# Editing a minibinder, side chain by side chain

The target is the fluoroacetyl-CoA-specific thioesterase-like domain-containing protein from *Proteiniclasticum*.

Target sequence: MTEKLIGLEKEFRRSVEEKDTAEMLGSGDLPVYGTPGLIAFMEYGAKECLAPYLSSEETTVGISMEMKHVRASLVGADVLLKVKITEASGKKVKFHLLAFEKEHLLGEAHHERVLVNRQKFMDKLHNS

Starting minibinder sequence: EEEERTFRNGNVRATFYAKRDPDGNLSVTIYARAENDDDDDDDDDLLFAMAQLFELAKKFLKKFFS

A model of the two together, with the target as the first chain:
Amino acid sequence: MTEKLIGLEKEFRRSVEEKDTAEMLGSGDLPVYGTPGLIAFMEYGAKECLAPYLSSEETTVGISMEMKHVRASLVGADVLLKVKITEASGKKVKFHLLAFEKEHLLGEAHHERVLVNRQKFMDKLHNS
Amino acid sequence: EEEERTFRNGNVRATFYAKRDPDGNLSVTIYARAENDDDDDDDDDLLFAMAQLFELAKKFLKKFFS
């Protein structure tokens, strides 16, 4: 992974849908944005941030997530995810992630992904 | 209010840790690492095992609720 990617920033926007709520995901009883849903959006943003710089045979998979979820959001809330690459060397990339609803912080994360060959990863999974 | 779990597969370990602080904020940490920290970051078998354990550990998110 090239060090030239360090400092790259991208933004992603998504509205909270009913399927993303804690009650629908099974992580809680309330119809609010579930923490697993926010983590999934954070991983999506990190994956997509890096995707344009990979060959068609490559992708990334997550190996760590350290996050805080500090504000509840209702269905229909517009979530802005800010993604920044903070480290990149070998097959590992580290990200800093911030999620907002308007000016209000929803969550912050440090996340790590690793570069893999798509077919090789799937072959190992099928043979495991 | 906190929960911690460790998962192992061969030379790889994953940890799930979740905590709700007194203010109601949720902290979640999920990570996978090789048991021998100096070993090959580029080892495809090791990276595969870490990714698998990370996905397994994520399944515990729903127990620690919204």

All structures and outcomes here are computational predictions about the interface, not measurements.

## The third strand and the acidic loop

The predicted effect of L26V is stronger binding, and this variant becomes the current lead. In the binder's third strand, L26 rests against target T35 and forms a backbone hydrogen bond with target H69. Valine keeps the bond but gives up T35, while binder V28 gains contact with target I39. Valine branches at its beta carbon, a shape that favors extended backbones, so it may steady the strand pairing.

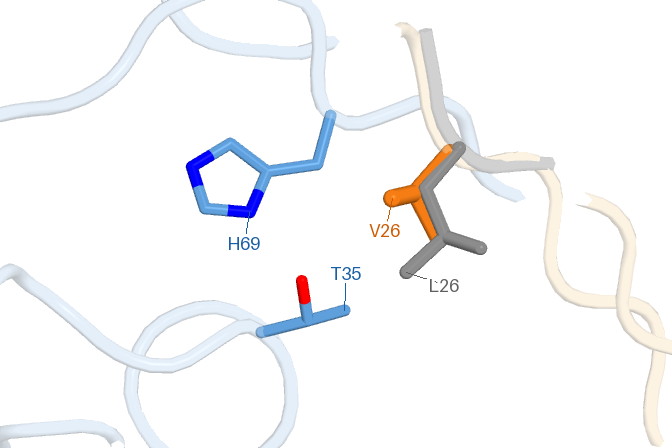
Binder edit L26V beside target T35 and H69, with the old side chain gray, the new one orange and target residues blue. Here and below, any dashes link polar atoms that lie close in one sampled model; the text goes by what most predictions agree on, which may be fewer bonds.

Set against the current lead, the D42Q variant is indistinguishable in predicted binding, and the edit is dropped. D42 sits in the binder's acidic loop, against target K91. Glutamine only grazes that lysine, and binder D41 loses its salt bridge to target K92. Neither contact seems essential, perhaps because water competes well for charged groups.

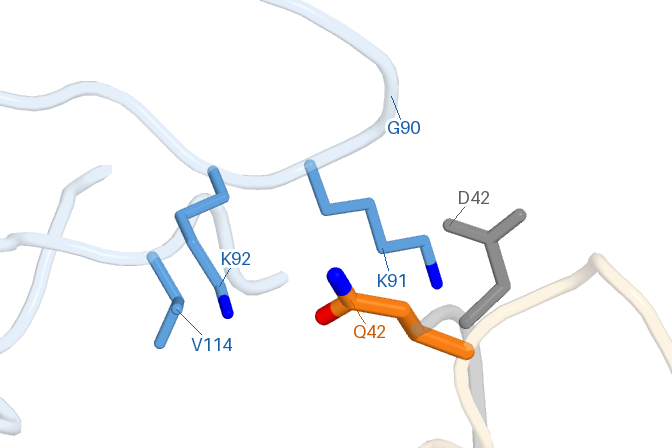
Binder edit D42Q near target G90, K91, K92 and V114.

In silico, V26I should not alter affinity, so valine stays. Isoleucine recovers the contact with target T35 and keeps the backbone bond to H69. Since leucine also reaches T35, that contact does not explain the preference here. Beta branching, which valine and isoleucine share and leucine lacks, is a more consistent explanation.

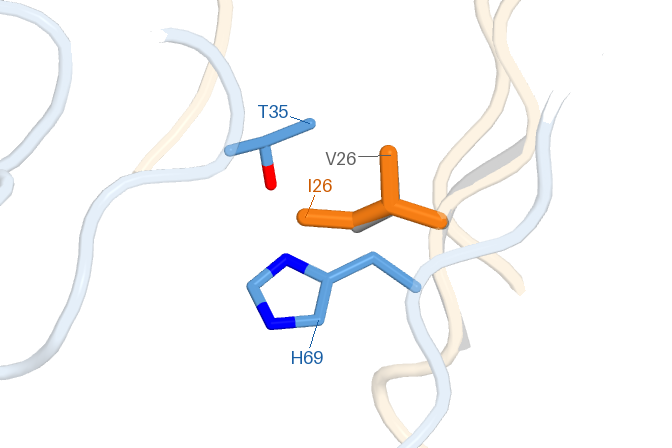
Binder edit V26I with target T35 and H69.

## The strand, loop and helix together

Binding is expected to weaken with S27F+Y31W+K58W, and none of these edits is kept. On the binder's strand, F27 lies against target K68, which serine only brushes, and W31 meets target S64 as tyrosine does. On the binder's helix, K58W trades a salt bridge with target E43 for nonpolar contact with target P36 and I39, while binder L61 loses I39. The lost charge pair or the added bulk could be responsible, but the effects of the three edits cannot be separated.

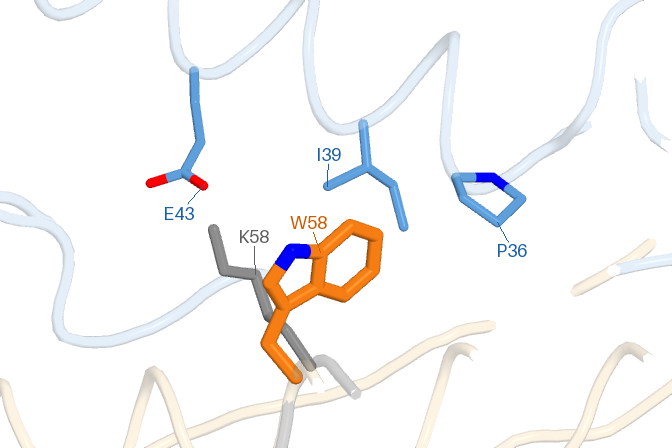
Binder edit K58W among target P36, I39 and E43.

The D42N variant matches the current lead in computed binding and is set aside. Asparagine is close to aspartate in size but uncharged. Where D42 leans on target K91, N42 makes no lasting contact with the target, which suggests that this loop side chain contributes little.

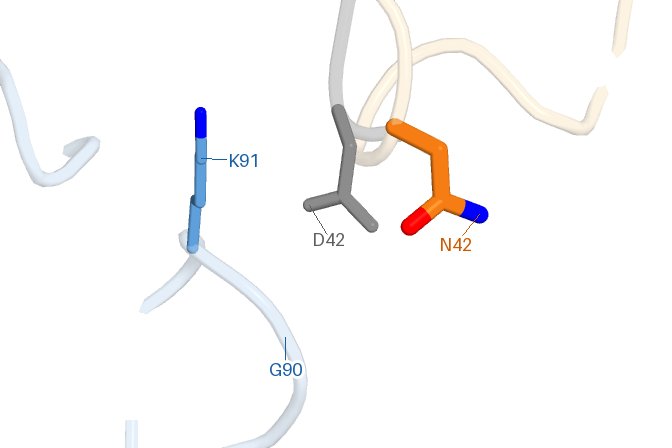
Binder edit D42N beside target G90 and K91.

In silico, A32S+L47I+F54S should lower affinity sharply, so the current lead stands. In the lead, F54 of the binder's helix spreads its ring across target E43, G62, I63, S64 and M65. The small, polar S54 meets target I39 and A40 instead, and the whole binder shifts. Binder position 47 moves from target K91 and V114 to K124 and L125. On the strand, binder S32 keeps its pairing with target I63 and adds a side-chain hydrogen bond to that backbone.

In the shifted pose, binder L46 reaches target V116 and F121, and binder L53 reaches target E43. Binder Y31 loses target S64, however, and binder D44 loses its bonds to target K91 and K124. Removing the broad aromatic contact is a plausible cause of the decline, although F54S is not tested alone.

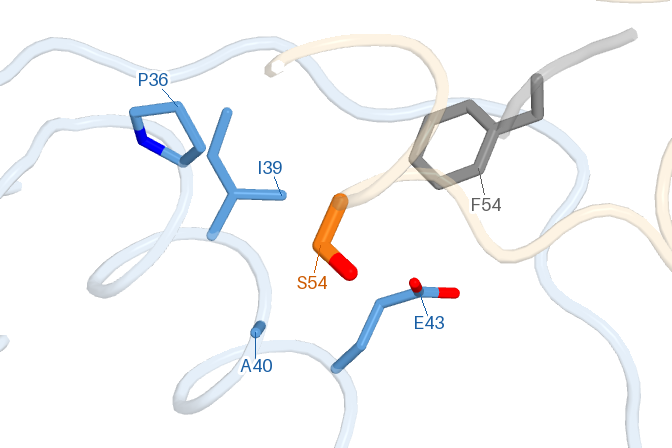
Binder edit F54S near target P36, I39, A40 and E43, with the old binder laid onto the new pose.

D42P is predicted to make binding neither stronger nor weaker, and it is not carried forward. Proline touches target K92 in place of K91, and the salt bridge from binder D41 to target K92 disappears again. The loop appears to accept even a ring that restricts its backbone.

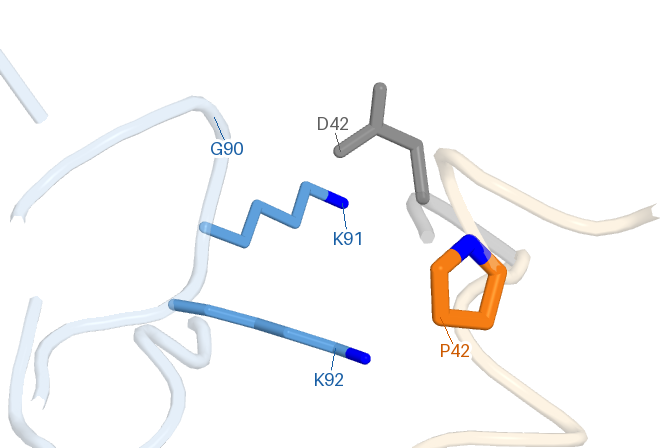
Binder edit D42P with target G90, K91 and K92.

## The helix tip and the paired strand

Compared with the current lead, the F65L variant has superior predicted binding, so the lead now carries L26V+F65L. At the end of the binder's helix, F65 contacts target S27 and T35 and shares a backbone hydrogen bond with target G28. Leucine loses that bond, keeps both other contacts and adds target P36. Meanwhile, binder L61 loses target P36 and I39, and binder V28 also loses I39. A smaller, more flexible hydrophobic side chain may fit this corner better, though the contacts alone do not explain the gain.

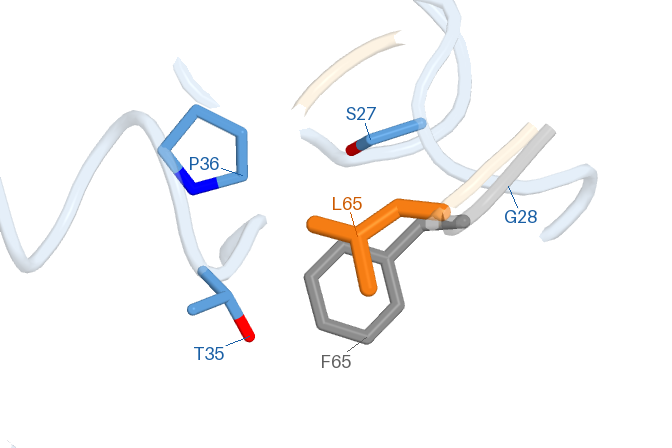
Binder edit F65L among target S27, G28, T35 and P36.

By computation, Y31S should leave affinity unchanged, and the current lead stays as it is. Tyrosine and serine at this strand position both only skim target I63 and S64. The aromatic ring therefore seems to offer little to the interface.

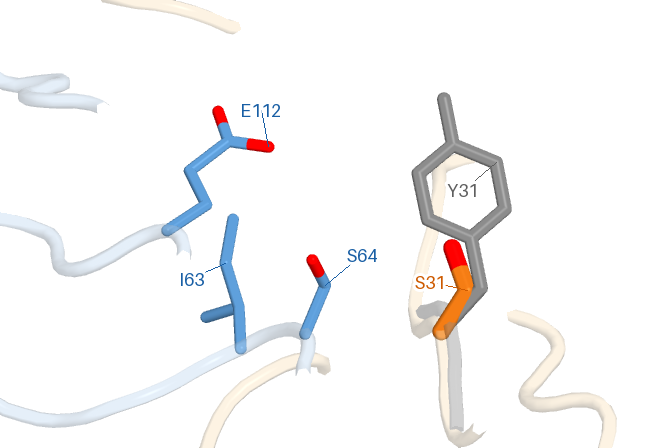
Binder edit Y31S near target I63, S64 and E112.

V28Y is predicted to give much weaker binding, so valine is retained. Binder V28 pairs with the backbone of target M67 and also nestles against that residue. Tyrosine preserves both interactions and extends to target I39 and M65, while binder R33 ends up near the like charge of target K92. The ring may be too large for this space, or its hydroxyl poorly suited to nonpolar neighbors. Touching more of the target need not mean fitting it better.

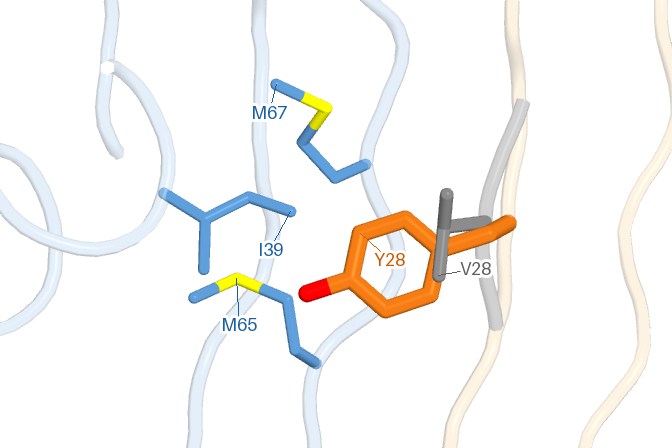
Binder edit V28Y with target I39, M65 and M67.

The I30P variant is far inferior to the current lead in modelled binding and is discarded. Binder I30 pairs with the backbone of target M65. Proline retains backbone hydrogen bonding there and adds side-chain contact, while binder L65 exchanges its packing against target S27 for a hydrogen bond. These contacts do not account for so large a drop. Proline has no amide hydrogen to donate and fits regular strands poorly, so it may strain the binder's sheet.

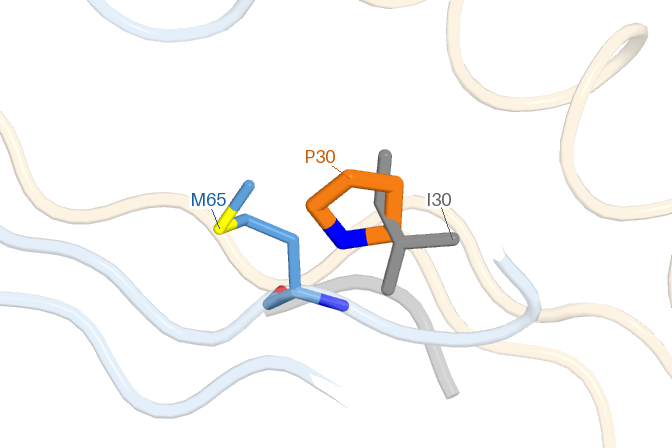
Binder edit I30P beside target M65.

## The helix face and the flanks of the interface

In silico, D44K+F48W+A51V should lower affinity greatly, and all three helix edits are rejected. Binder D44 forms a salt bridge with target K91, whereas K44 finds no stable partner in this lysine-rich region. Binder W48 keeps the phenylalanine's contacts with target F121, K124 and L125 and adds S128. Binder V51, like alanine, sits against target V61 and F121. Charge reversal, crowding by the larger side chains, or both could explain the result.

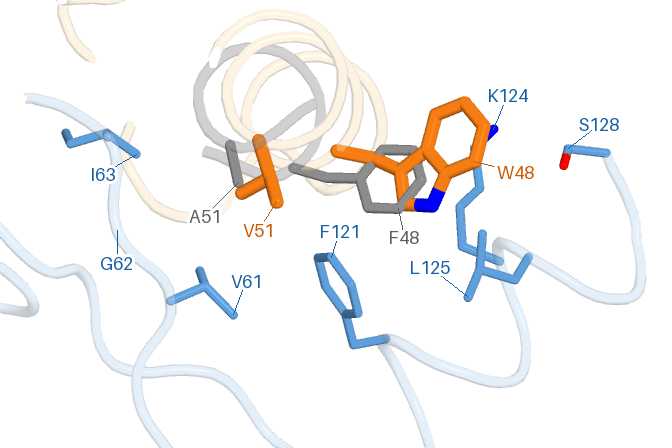
Binder edits F48W+A51V with target V61, G62, I63, F121, K124, L125 and S128.

With Y31S+D41N+K62V, binding is predicted to strengthen, and all three edits join the current lead. On the binder's helix, K62 hardly reaches target L25 and G26, while valine settles against target S27 and P36. In the loop, binder N41 replaces the salt bridge to target K92 with a hydrogen bond and close packing. Binder position 31 remains only lightly in touch with target I63 and S64.

Because Y31S alone makes no clear difference, the gain probably involves D41N, K62V or both. A compact nonpolar group suits the ring of target P36, and an amide can accept a hydrogen bond from lysine, but no variant separates these possibilities.

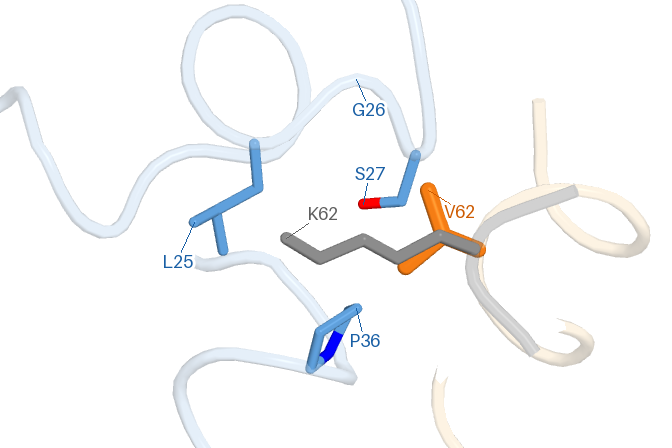
Binder edit K62V among target L25, G26, S27 and P36.

The N25E variant cannot be told apart from the current lead in predicted binding, so asparagine remains. At this end of the binder's third strand, either residue rests against target V70. The new negative charge gains no salt bridge, which may be why it makes no difference.

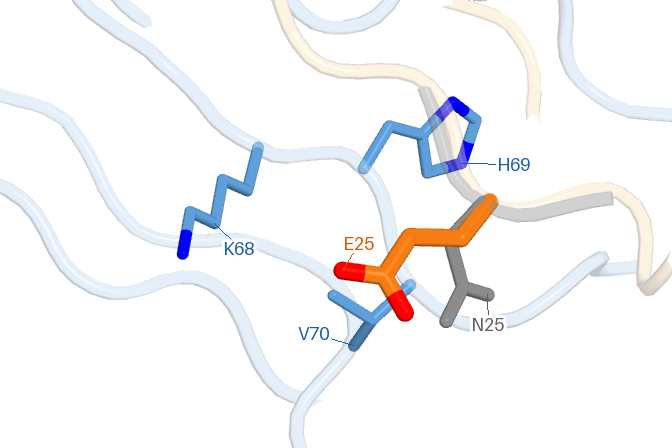
Binder edit N25E near target K68, H69 and V70.

Applied to the updated lead, D42P should again leave computed affinity unchanged, and it is not adopted. Here binder D42 touches target K91 and hydrogen-bonds to its backbone, whereas proline lies against target K92. Binder D40 gains a backbone bond with target K91 and binder I30 gains a hydrogen bond to target S64, but binder L47 loses contact with K91. These exchanges may roughly cancel.

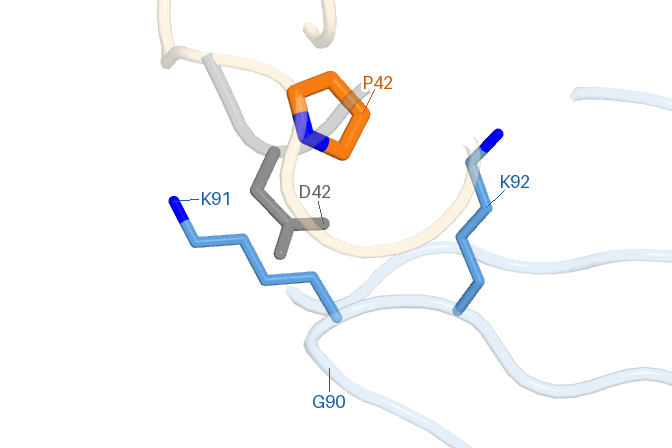
Binder edit D42P beside target G90, K91 and K92.

S27T is expected to make binding neither stronger nor weaker, and the binder keeps its serine. Threonine makes fuller contact with target K68, while serine only brushes target M67 and K68. Neither the added methyl group nor beta branching brings an evident benefit at this strand position.

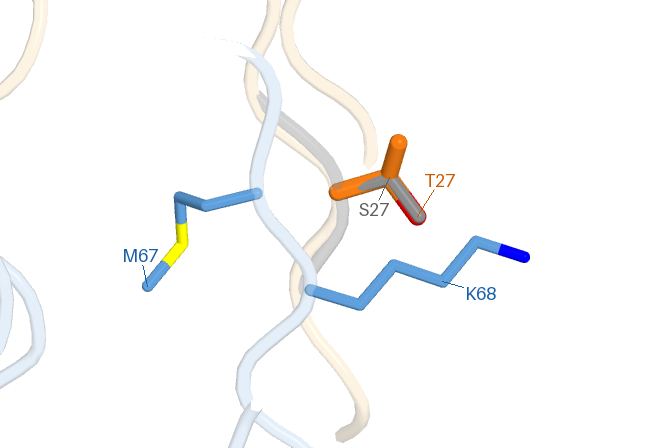
Binder edit S27T with target M67 and K68.

## The whole interface

The best design overall carries L26V+Y31S+D41N+K62V+F65L. Its predicted binding is far better than that of the starting design, and its interface is modelled with confidence.

Final sequence: EEEERTFRNGNVRATFYAKRDPDGNVSVTISARAENDDDDNDDDDLLFAMAQLFELAKKFLVKFLS

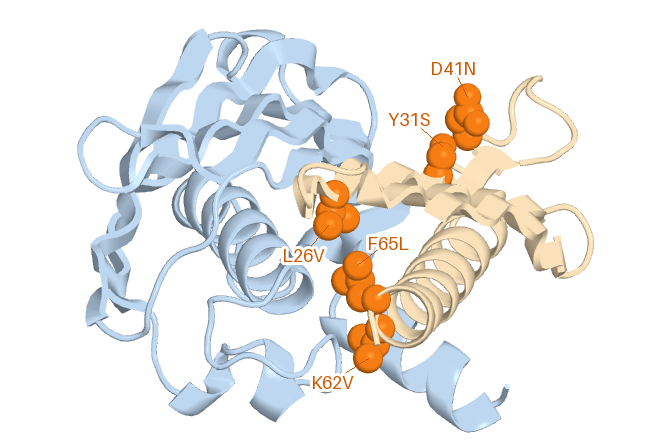
The whole final complex, with the target pale blue, the binder pale orange and side chains that differ from the start as orange spheres.

The predictions favor a binder strand whose positions 26, 28, 30 and 32 pair through the backbone with target H69, M67, M65 and I63, respectively. Position 26 does best with beta-branched valine or isoleucine, and position 28 prefers compact valine to tyrosine. Binder positions 25, 27, 31 and 42 tolerate the single edits tried there.

Along the binder's helix, the favored design places aromatic F48 against target F121, K124 and L125, small A51 against target V61 and F121, and aromatic F54 across target E43 and G62 through M65. Binder D44 and K58 supply charges opposite to target K91 and E43. Support for these choices comes from combined edits, so their individual weights are uncertain. Near target S27 and P36, the predictions favor aliphatic side chains: leucine at binder position 65 and, less certainly, valine at 62.

The clearest things to avoid are a bulky ring at binder position 28 and proline at 30. The predictions also caution against combinations that strip the ring from position 54, enlarge positions 48 and 51, or remove the complementary charges at 44 and 58.